Biochemist: The target is bacterial large ribosomal subunit protein uL13: MTTIERQTHKLDATDQILGRLATKIATLLRGRHKSSFVYHQDCGDAVIIANAKAIKVTGKKLAQKTYYRHSGYPGNLKEITLETMLEKHPDRVITLAVRNMLPKNRLRQHWMKRLTFKNDSNG

The starting nanobody is: QVQLVETGGGLVQTGGSLRLSCKASGRDFSPLIMGWFRQAPGKERDFVAKIEVLDGTTTYADSVKGRFTISRDNASNMVYLLMNNLKPEDTAVYYCAADDWYRPYQTRPEDYDYWGQGTQVTVSS

Computed backbone of the complex, before any changes:
């Protein structure tokens, strides 16, 4: 049994296509890029994303995709377009894309905790 | 600290071949793109080739396409540049380059923060 070493990867989202970037993020979080990868152990790495707001979205269906969120009013569920979500919450757009590309198992929550976003517009 | 070390340079005749190697090392350094640049005397550093670590996608300068091959050993953090059919105009100091950030569209020297000290390749006529 070997000690699991985790690396941190820094990815700049500028001009990258959402689906392609999300696939790379998922690979890194899960650890499938490692020769030591084993299915039942959490051997994944950490990922830091910069410039999430500059991510590109392609495909008509993806650009028309909608999300749901609760408003501040009881009993009111608001529909929000991907375009609006990208403007207001680009980090959540990337997070949801990555989450949907990962296997639905007990490790997914641990993988997702290692995805973080750099909010470094001031420096 | 990050260290890039090139090896494999030397003197070769026109039409010959060389293989350059670059070893990247450093705590918490796991670049997703590595590349090769070269600098002929009196010239600026020019892009030669780069490789993306995750899927092996390669990009080459037009002047070396079909003659040079960039590759990577997944286990060892080694990047190689196999140079075939060498010409006198390939004479230069060859530099390995890397960066902390994954920016797959960048090919300018200023887009890379980490550099080796270079290895001389001399192609005699």
């Amino acid at each position: 049994m070997t000690t699991i070493e985790r690396q941190t990867h820094k990815l700049d989202a500028t001009d990258q296509i959402l689906g392609r970037l999300a696939t790379k993020i998922a690979t890194l979080l899960r650890g499938r890029h490692k020769s030591s990868f084993v299915y039942h152990q959490d051997c994944g790495d950490a990922v830091i994303i910069a410039n999430a707001k500059a991510i590109k979205v392609t495909g008509k269906k993806l650009a028309q995709k909608t999300y749901y969120r609760h408003s501040g009013y009881p009993g009111n569920l608001k529909e929000i377009t991907l375009e609006t979500m990208l403007e207001k919450h680009p980090d959540r757009v990337i997070t949801l894309a990555v989450r949907n590309m990962l296997p639905k198992n007990r490790l997914r929550q641990h993988w997702m905790k290692r995805l973080t976003f750099k909010n470094d517009s001031n420096g | 600290q990050v260290q890039l070390v090139e090896t494999g340079g030397g003197l070769v005749q026109t039409g010959g071949s060389l293989r350059l190697s670059c070893k990247a090392s450093g705590r918490d350094f796991s670049p997703l793109i590595m590349g090769w640049f070269r600098q002929a005397p009196g010239k600026e550093r020019d892009f030669v080739a780069k490789i993306e670590v995750l899927d092996g996608t390669t990009t080459y300068a037009d002047s070396v396409k079909g003659r040079f091959t960039i590759s990577r050993d997944n286990a060892s953090n080694m990047v190689y540049l196999l140079m075939n059919n060498l010409k006198p105009e390939d004479t230069a100091v060859y530099y390995c380059a890397a960066d902390d950030w994954y920016r797959p569209y960048q090919t300018r020297p200023e887009d890379y923060d980490y550099w080796g000290q270079g290895t001389q390749v001399t192609v005699s006529s």

How does it sit?

Structural biologist: These structures and binding effects all come from a model, with nothing measured. Numbering each chain sequentially, CDR3 lies along a target strand, with binder Y102 making backbone hydrogen bonds to target K10 and D12, and binder W101 packing alongside. CDR1 meets target Q7 and H9, while CDR2 rests against helix residues K24 and L28.

Biochemist: The first candidate has L to F at position 54 and P to Y at position 104. The leucine touches target K24, L28 and H33, the proline Q16.

Structural biologist: It comes out ahead in the prediction and becomes the parent. Binder F54 loses target H33, Y104 adds target D15, and Y102 gains a hydrogen bond to target K24. Broader aromatic surfaces may help, though neither mutation is isolated.

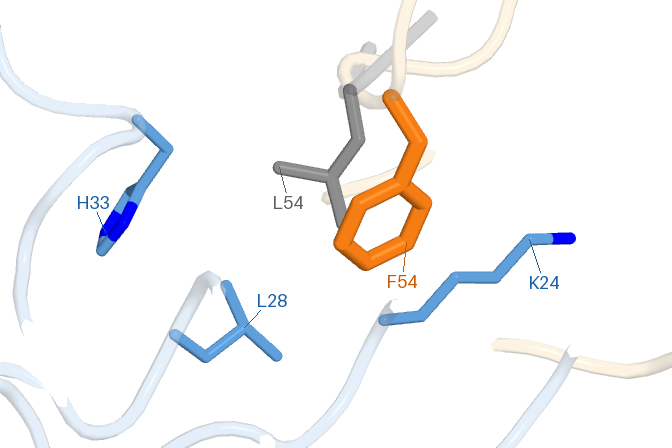
L to F at position 54, old side chain gray and new orange, with target K24, L28 and H33 in blue. The close-ups each come from a single predicted structure, whose polar contacts are dashed; the text follows the consensus of the predictions, so the two can differ.

Biochemist: What about F to G at position 54 with Y to V at position 102? Both rings touch target K24.

Structural biologist: The predicted effect is strongly negative, and no reliable pose emerges. Removing both rings probably strips away too much packing.

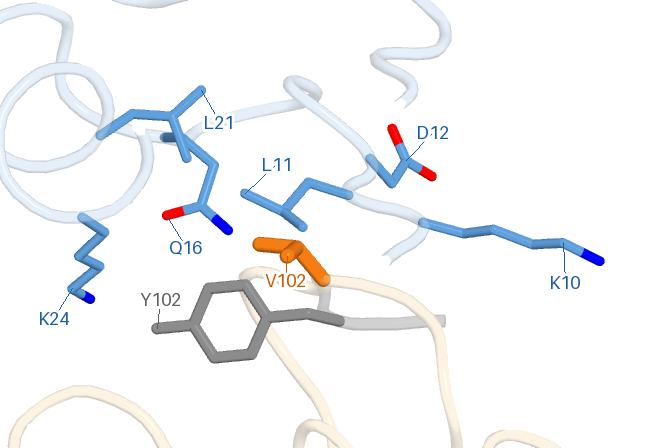
Y to V at position 102, overlaid on the parent's pose, near target L11 and K24.

Biochemist: And L to F at position 32 with Y to L at position 102? Both original residues contact target L11.

Structural biologist: That is expected to be a much weaker binder. L102 keeps the backbone bonds, but binder E52 and F54 lose target K24, and binder S30 loses target Q7. The changed shapes may displace neighboring loops.

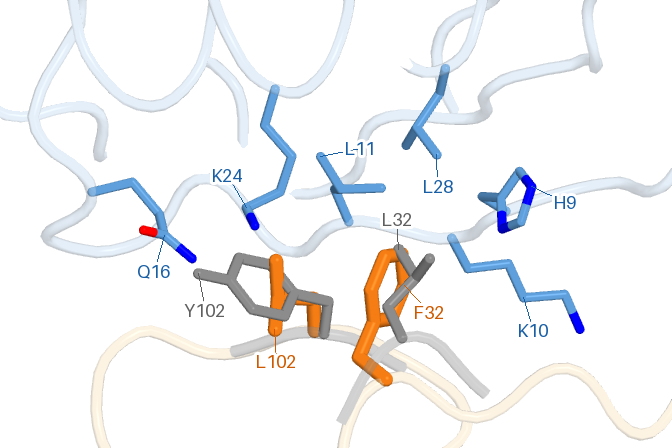
L to F at position 32 and Y to L at position 102, with target H9, L11 and K24.

Biochemist: Suppose L to F at position 32 comes with D to G at position 28? The leucine meets target H9, L11 and L28; the aspartate grazes Q7.

Structural biologist: It falls far behind in the prediction, with no convincing placement. Extra bulk or a floppier CDR1 could be responsible.

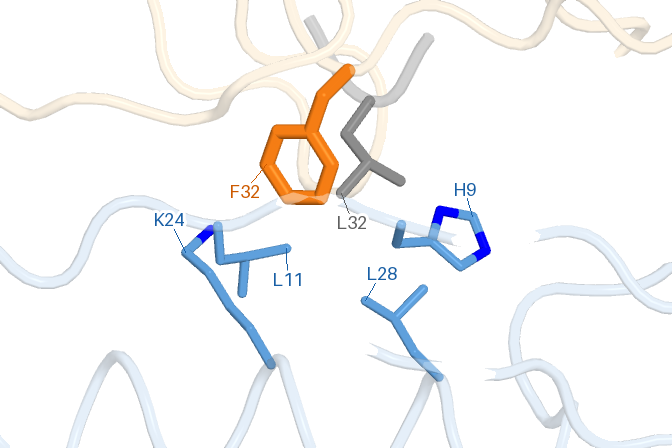
L to F at position 32, beside target H9, L11 and L28.

Biochemist: Take F to I at position 54 and Y to G at position 102. Besides target K24, these rings cover L28 and L11 respectively.

Structural biologist: A much weaker binder is expected, and its pose is uncertain. Glycine probably leaves a gap and loosens the paired backbone, though isoleucine may contribute.

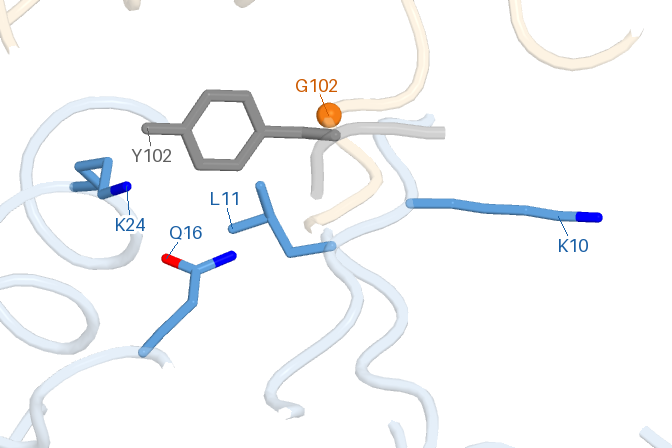
Y to G at position 102, near target K10, L11 and K24.

Biochemist: How about E to D at position 52 with F to L at position 54? The glutamate forms a salt bridge with target K24, which the ring also touches.

Structural biologist: The predicted effect is sharply negative. The bridge survives and binder D55 adds another, but binder Y102 loses its backbone bond to target D12. A shift that disturbs strand pairing may outweigh the gains.

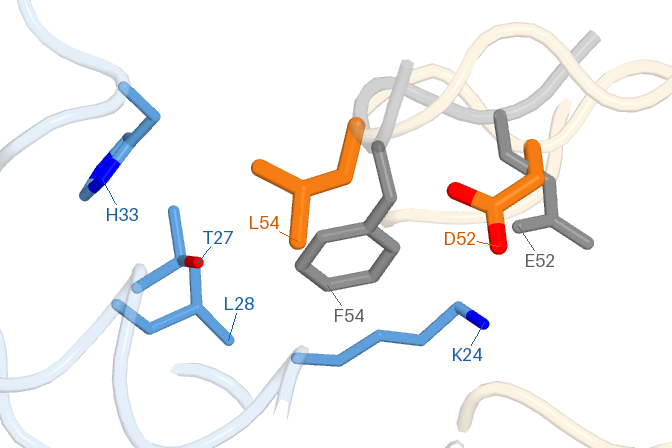
E to D at position 52 and F to L at position 54, with target K24, L28 and H33.

Biochemist: What of Y to T at both positions 102 and 105? The former lies against target L11 and K24, the latter against D15.

Structural biologist: This candidate comes out far behind in the prediction and cannot be placed reliably. Threonine is probably too small to replace the ring at 102, although both mutations could matter.

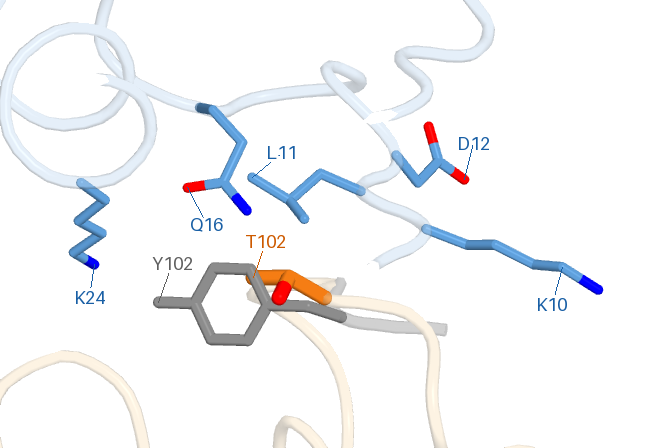
Y to T at position 102, overlaid on the parent's pose, near target L11 and K24.

Biochemist: Consider F to M at position 54 and Y to M at position 105, replacing rings on the target helix and target D15.

Structural biologist: Predicted binding is essentially unchanged, so the parent stays. Binder M54 covers target K24, T27 and L28, M105 makes no lasting contact, and Y102 loses its hydrogen bond to target K24. A flexible hydrophobe apparently suffices at 54.

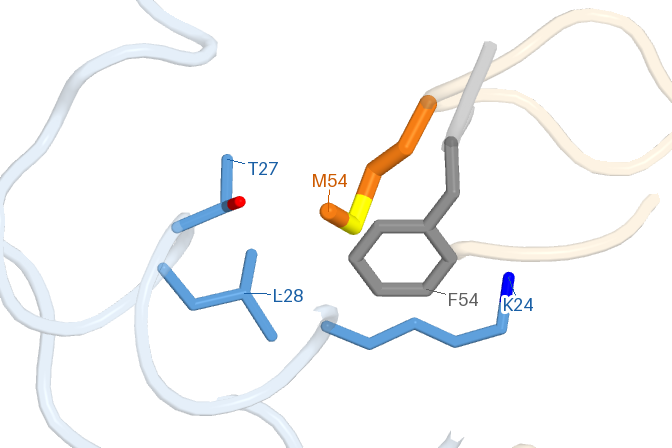
F to M at position 54, with target K24, T27 and L28.

Biochemist: And Y to F at both positions 102 and 104? The first hydrogen-bonds to target K24; the second rests on target D15 and Q16.

Structural biologist: This is expected to be a stronger binder, and it becomes the parent. Both rings keep their packing and the backbone bonds persist, while the bond to target K24 goes. The hydroxyls seem dispensable, but the contacts don't explain the gain.

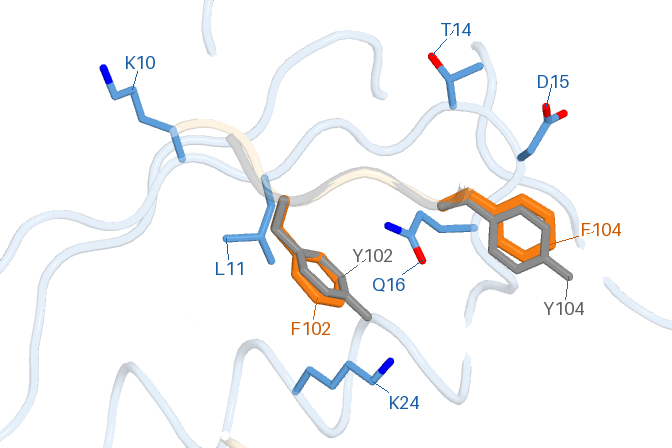
Y to F at positions 102 and 104, with target L11, D15, Q16 and K24.

Biochemist: Next is W to E at position 101 with F to N at position 104. The tryptophan spans target K10, L11, D12, A50 and K118; the phenylalanine covers D15 and Q16.

Structural biologist: The predicted effect is large and negative, leaving no dependable pose. Smaller polar groups probably cannot replace those broad surfaces, even with lysines nearby to attract glutamate.

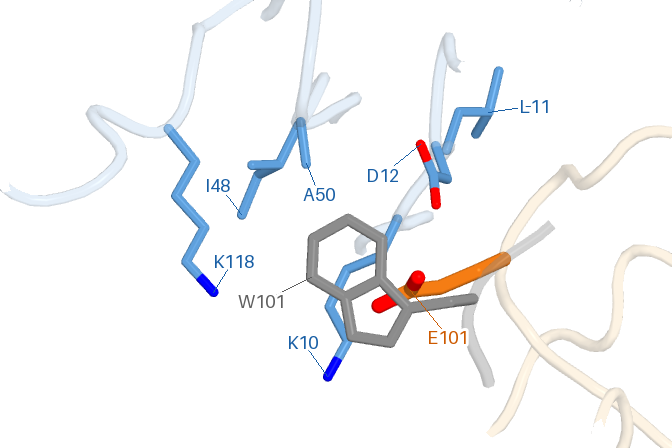
W to E at position 101, overlaid on the parent's pose, near target K10, D12, A50 and K118.

Biochemist: What happens with L to Q at position 32 and F to E at position 104? The leucine now touches target H9 and L28, the ring D15 and Q16.

Structural biologist: It comes out behind in the prediction. Binder Q32 hydrogen-bonds to target H9 but leaves L28, and binder E104 keeps only target D15. Lost packing and neighboring negative charges may outweigh a new salt bridge from binder R103 to target D12.

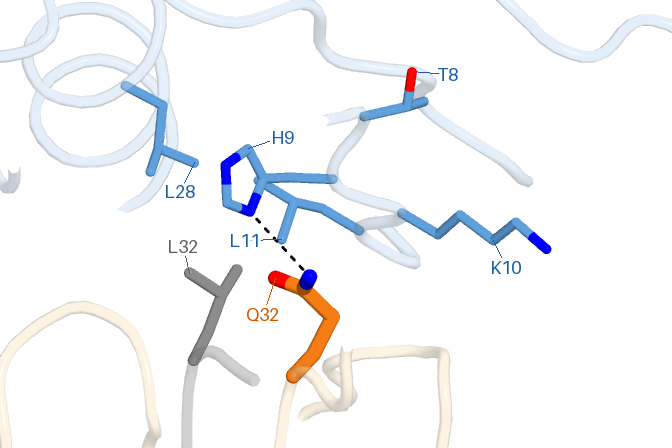
L to Q at position 32, beside target H9 and L28.

Biochemist: And S to Y at position 30 with L to F at position 32? The serine sits against target Q7, the leucine against H9 and L28.

Structural biologist: We expect a much weaker binder. F32 adds target L11 and K24, yet binder E52 and F54 both lose that lysine. Every candidate with F32 fares badly, suggesting crowding, though it never appears alone.

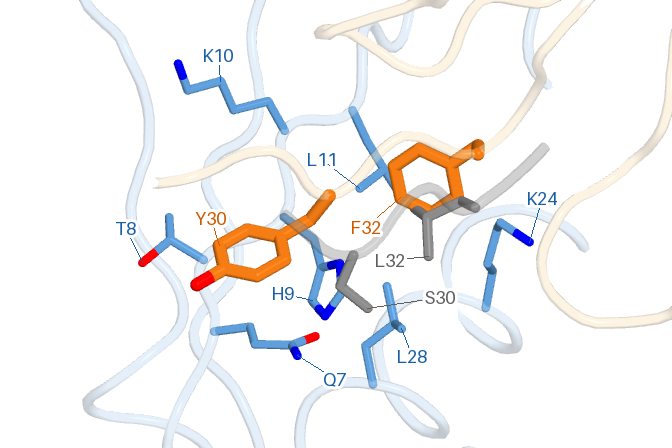
S to Y at position 30 and L to F at position 32, with target Q7, H9 and K24.

Biochemist: How about S to D at position 30 and F to Y at position 54? The serine contacts target Q7; the ring now covers K24, T27 and L28.

Structural biologist: The prediction puts it far behind, without a trustworthy pose. Burying a new charge or hydroxyl could be costly.

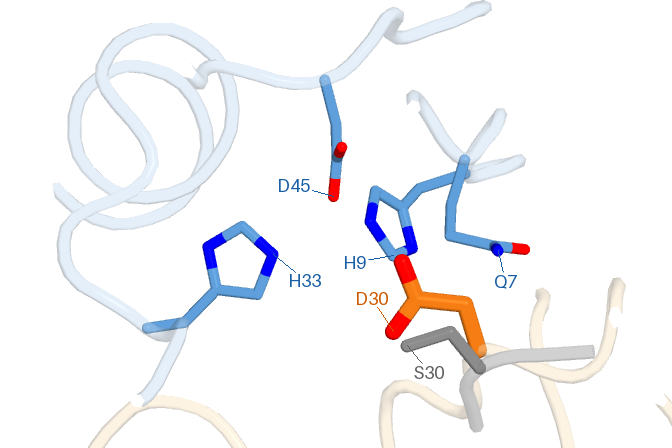
S to D at position 30, overlaid on the parent's pose, near target Q7, H9 and D45.

Biochemist: Take D to P at position 28 and F to W at position 102. The aspartate skims target Q7, while the ring lies on L11 and K24.

Structural biologist: Here the predicted effect is strongly negative, and the placement is unresolved. Tryptophan may be too large, or proline may distort CDR1.

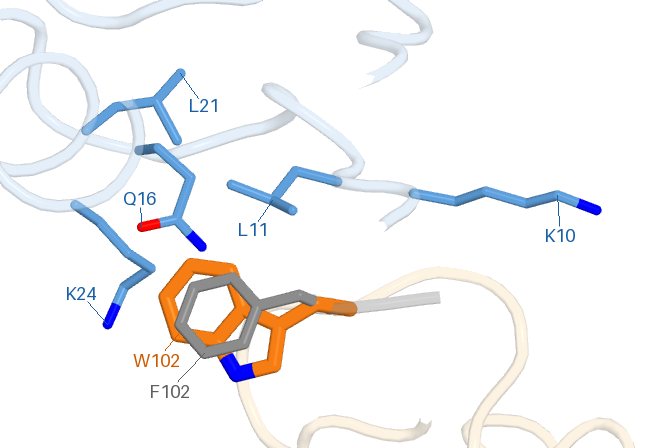
F to W at position 102, with target L11, L21 and K24.

Biochemist: What about R to H at position 103 with Y to T at position 105? The arginine only brushes target D12 and Q16, the tyrosine D15.

Structural biologist: It is expected to be a far weaker binder, with no clear pose. Such light contacts don't explain that; perhaps these residues support the shape of CDR3.

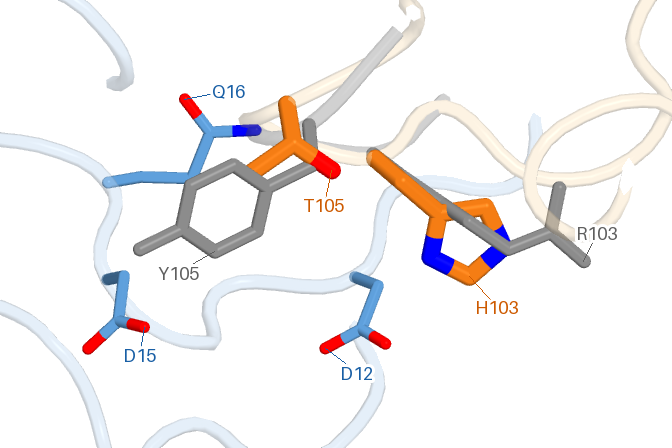
R to H at position 103 and Y to T at position 105, with target D12, D15 and Q16.

Biochemist: Which design is best overall?

Structural biologist: The one carrying L to F at position 54, Y to F at position 102 and P to F at position 104: QVQLVETGGGLVQTGGSLRLSCKASGRDFSPLIMGWFRQAPGKERDFVAKIEVFDGTTTYADSVKGRFTISRDNASNMVYLLMNNLKPEDTAVYYCAADDWFRFYQTRPEDYDYWGQGTQVTVSS

It is expected to be a stronger binder than the start, with moderate confidence in its interface.

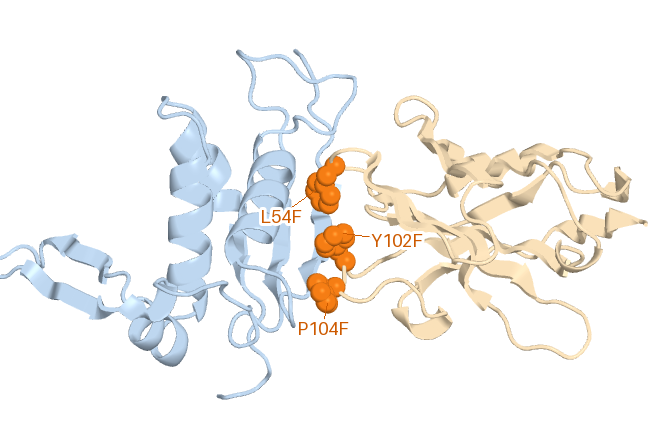
The final complex, target pale blue and binder pale orange, with side chains changed from the start as orange spheres.

Biochemist: So what does this target want?

Structural biologist: The predictions favor an aromatic CDR3 along the target strand: W101 packing broadly, F102 pairing its backbone with target K10 and D12, and F104 covering target D15 and Q16. Against the helix, they favor leucine at binder position 32 and phenylalanine, or perhaps methionine, at 54. Binder E52 and D100 supply salt bridges to target K24 and K10, and a small serine at 30 meets target Q7.

They disfavor nonaromatic residues or tryptophan at 102, phenylalanine at 32, and smaller polar replacements at 101 and 104, and they suggest caution even at lightly contacting loop positions. Because the mutations come in pairs, each single-position preference remains an inference.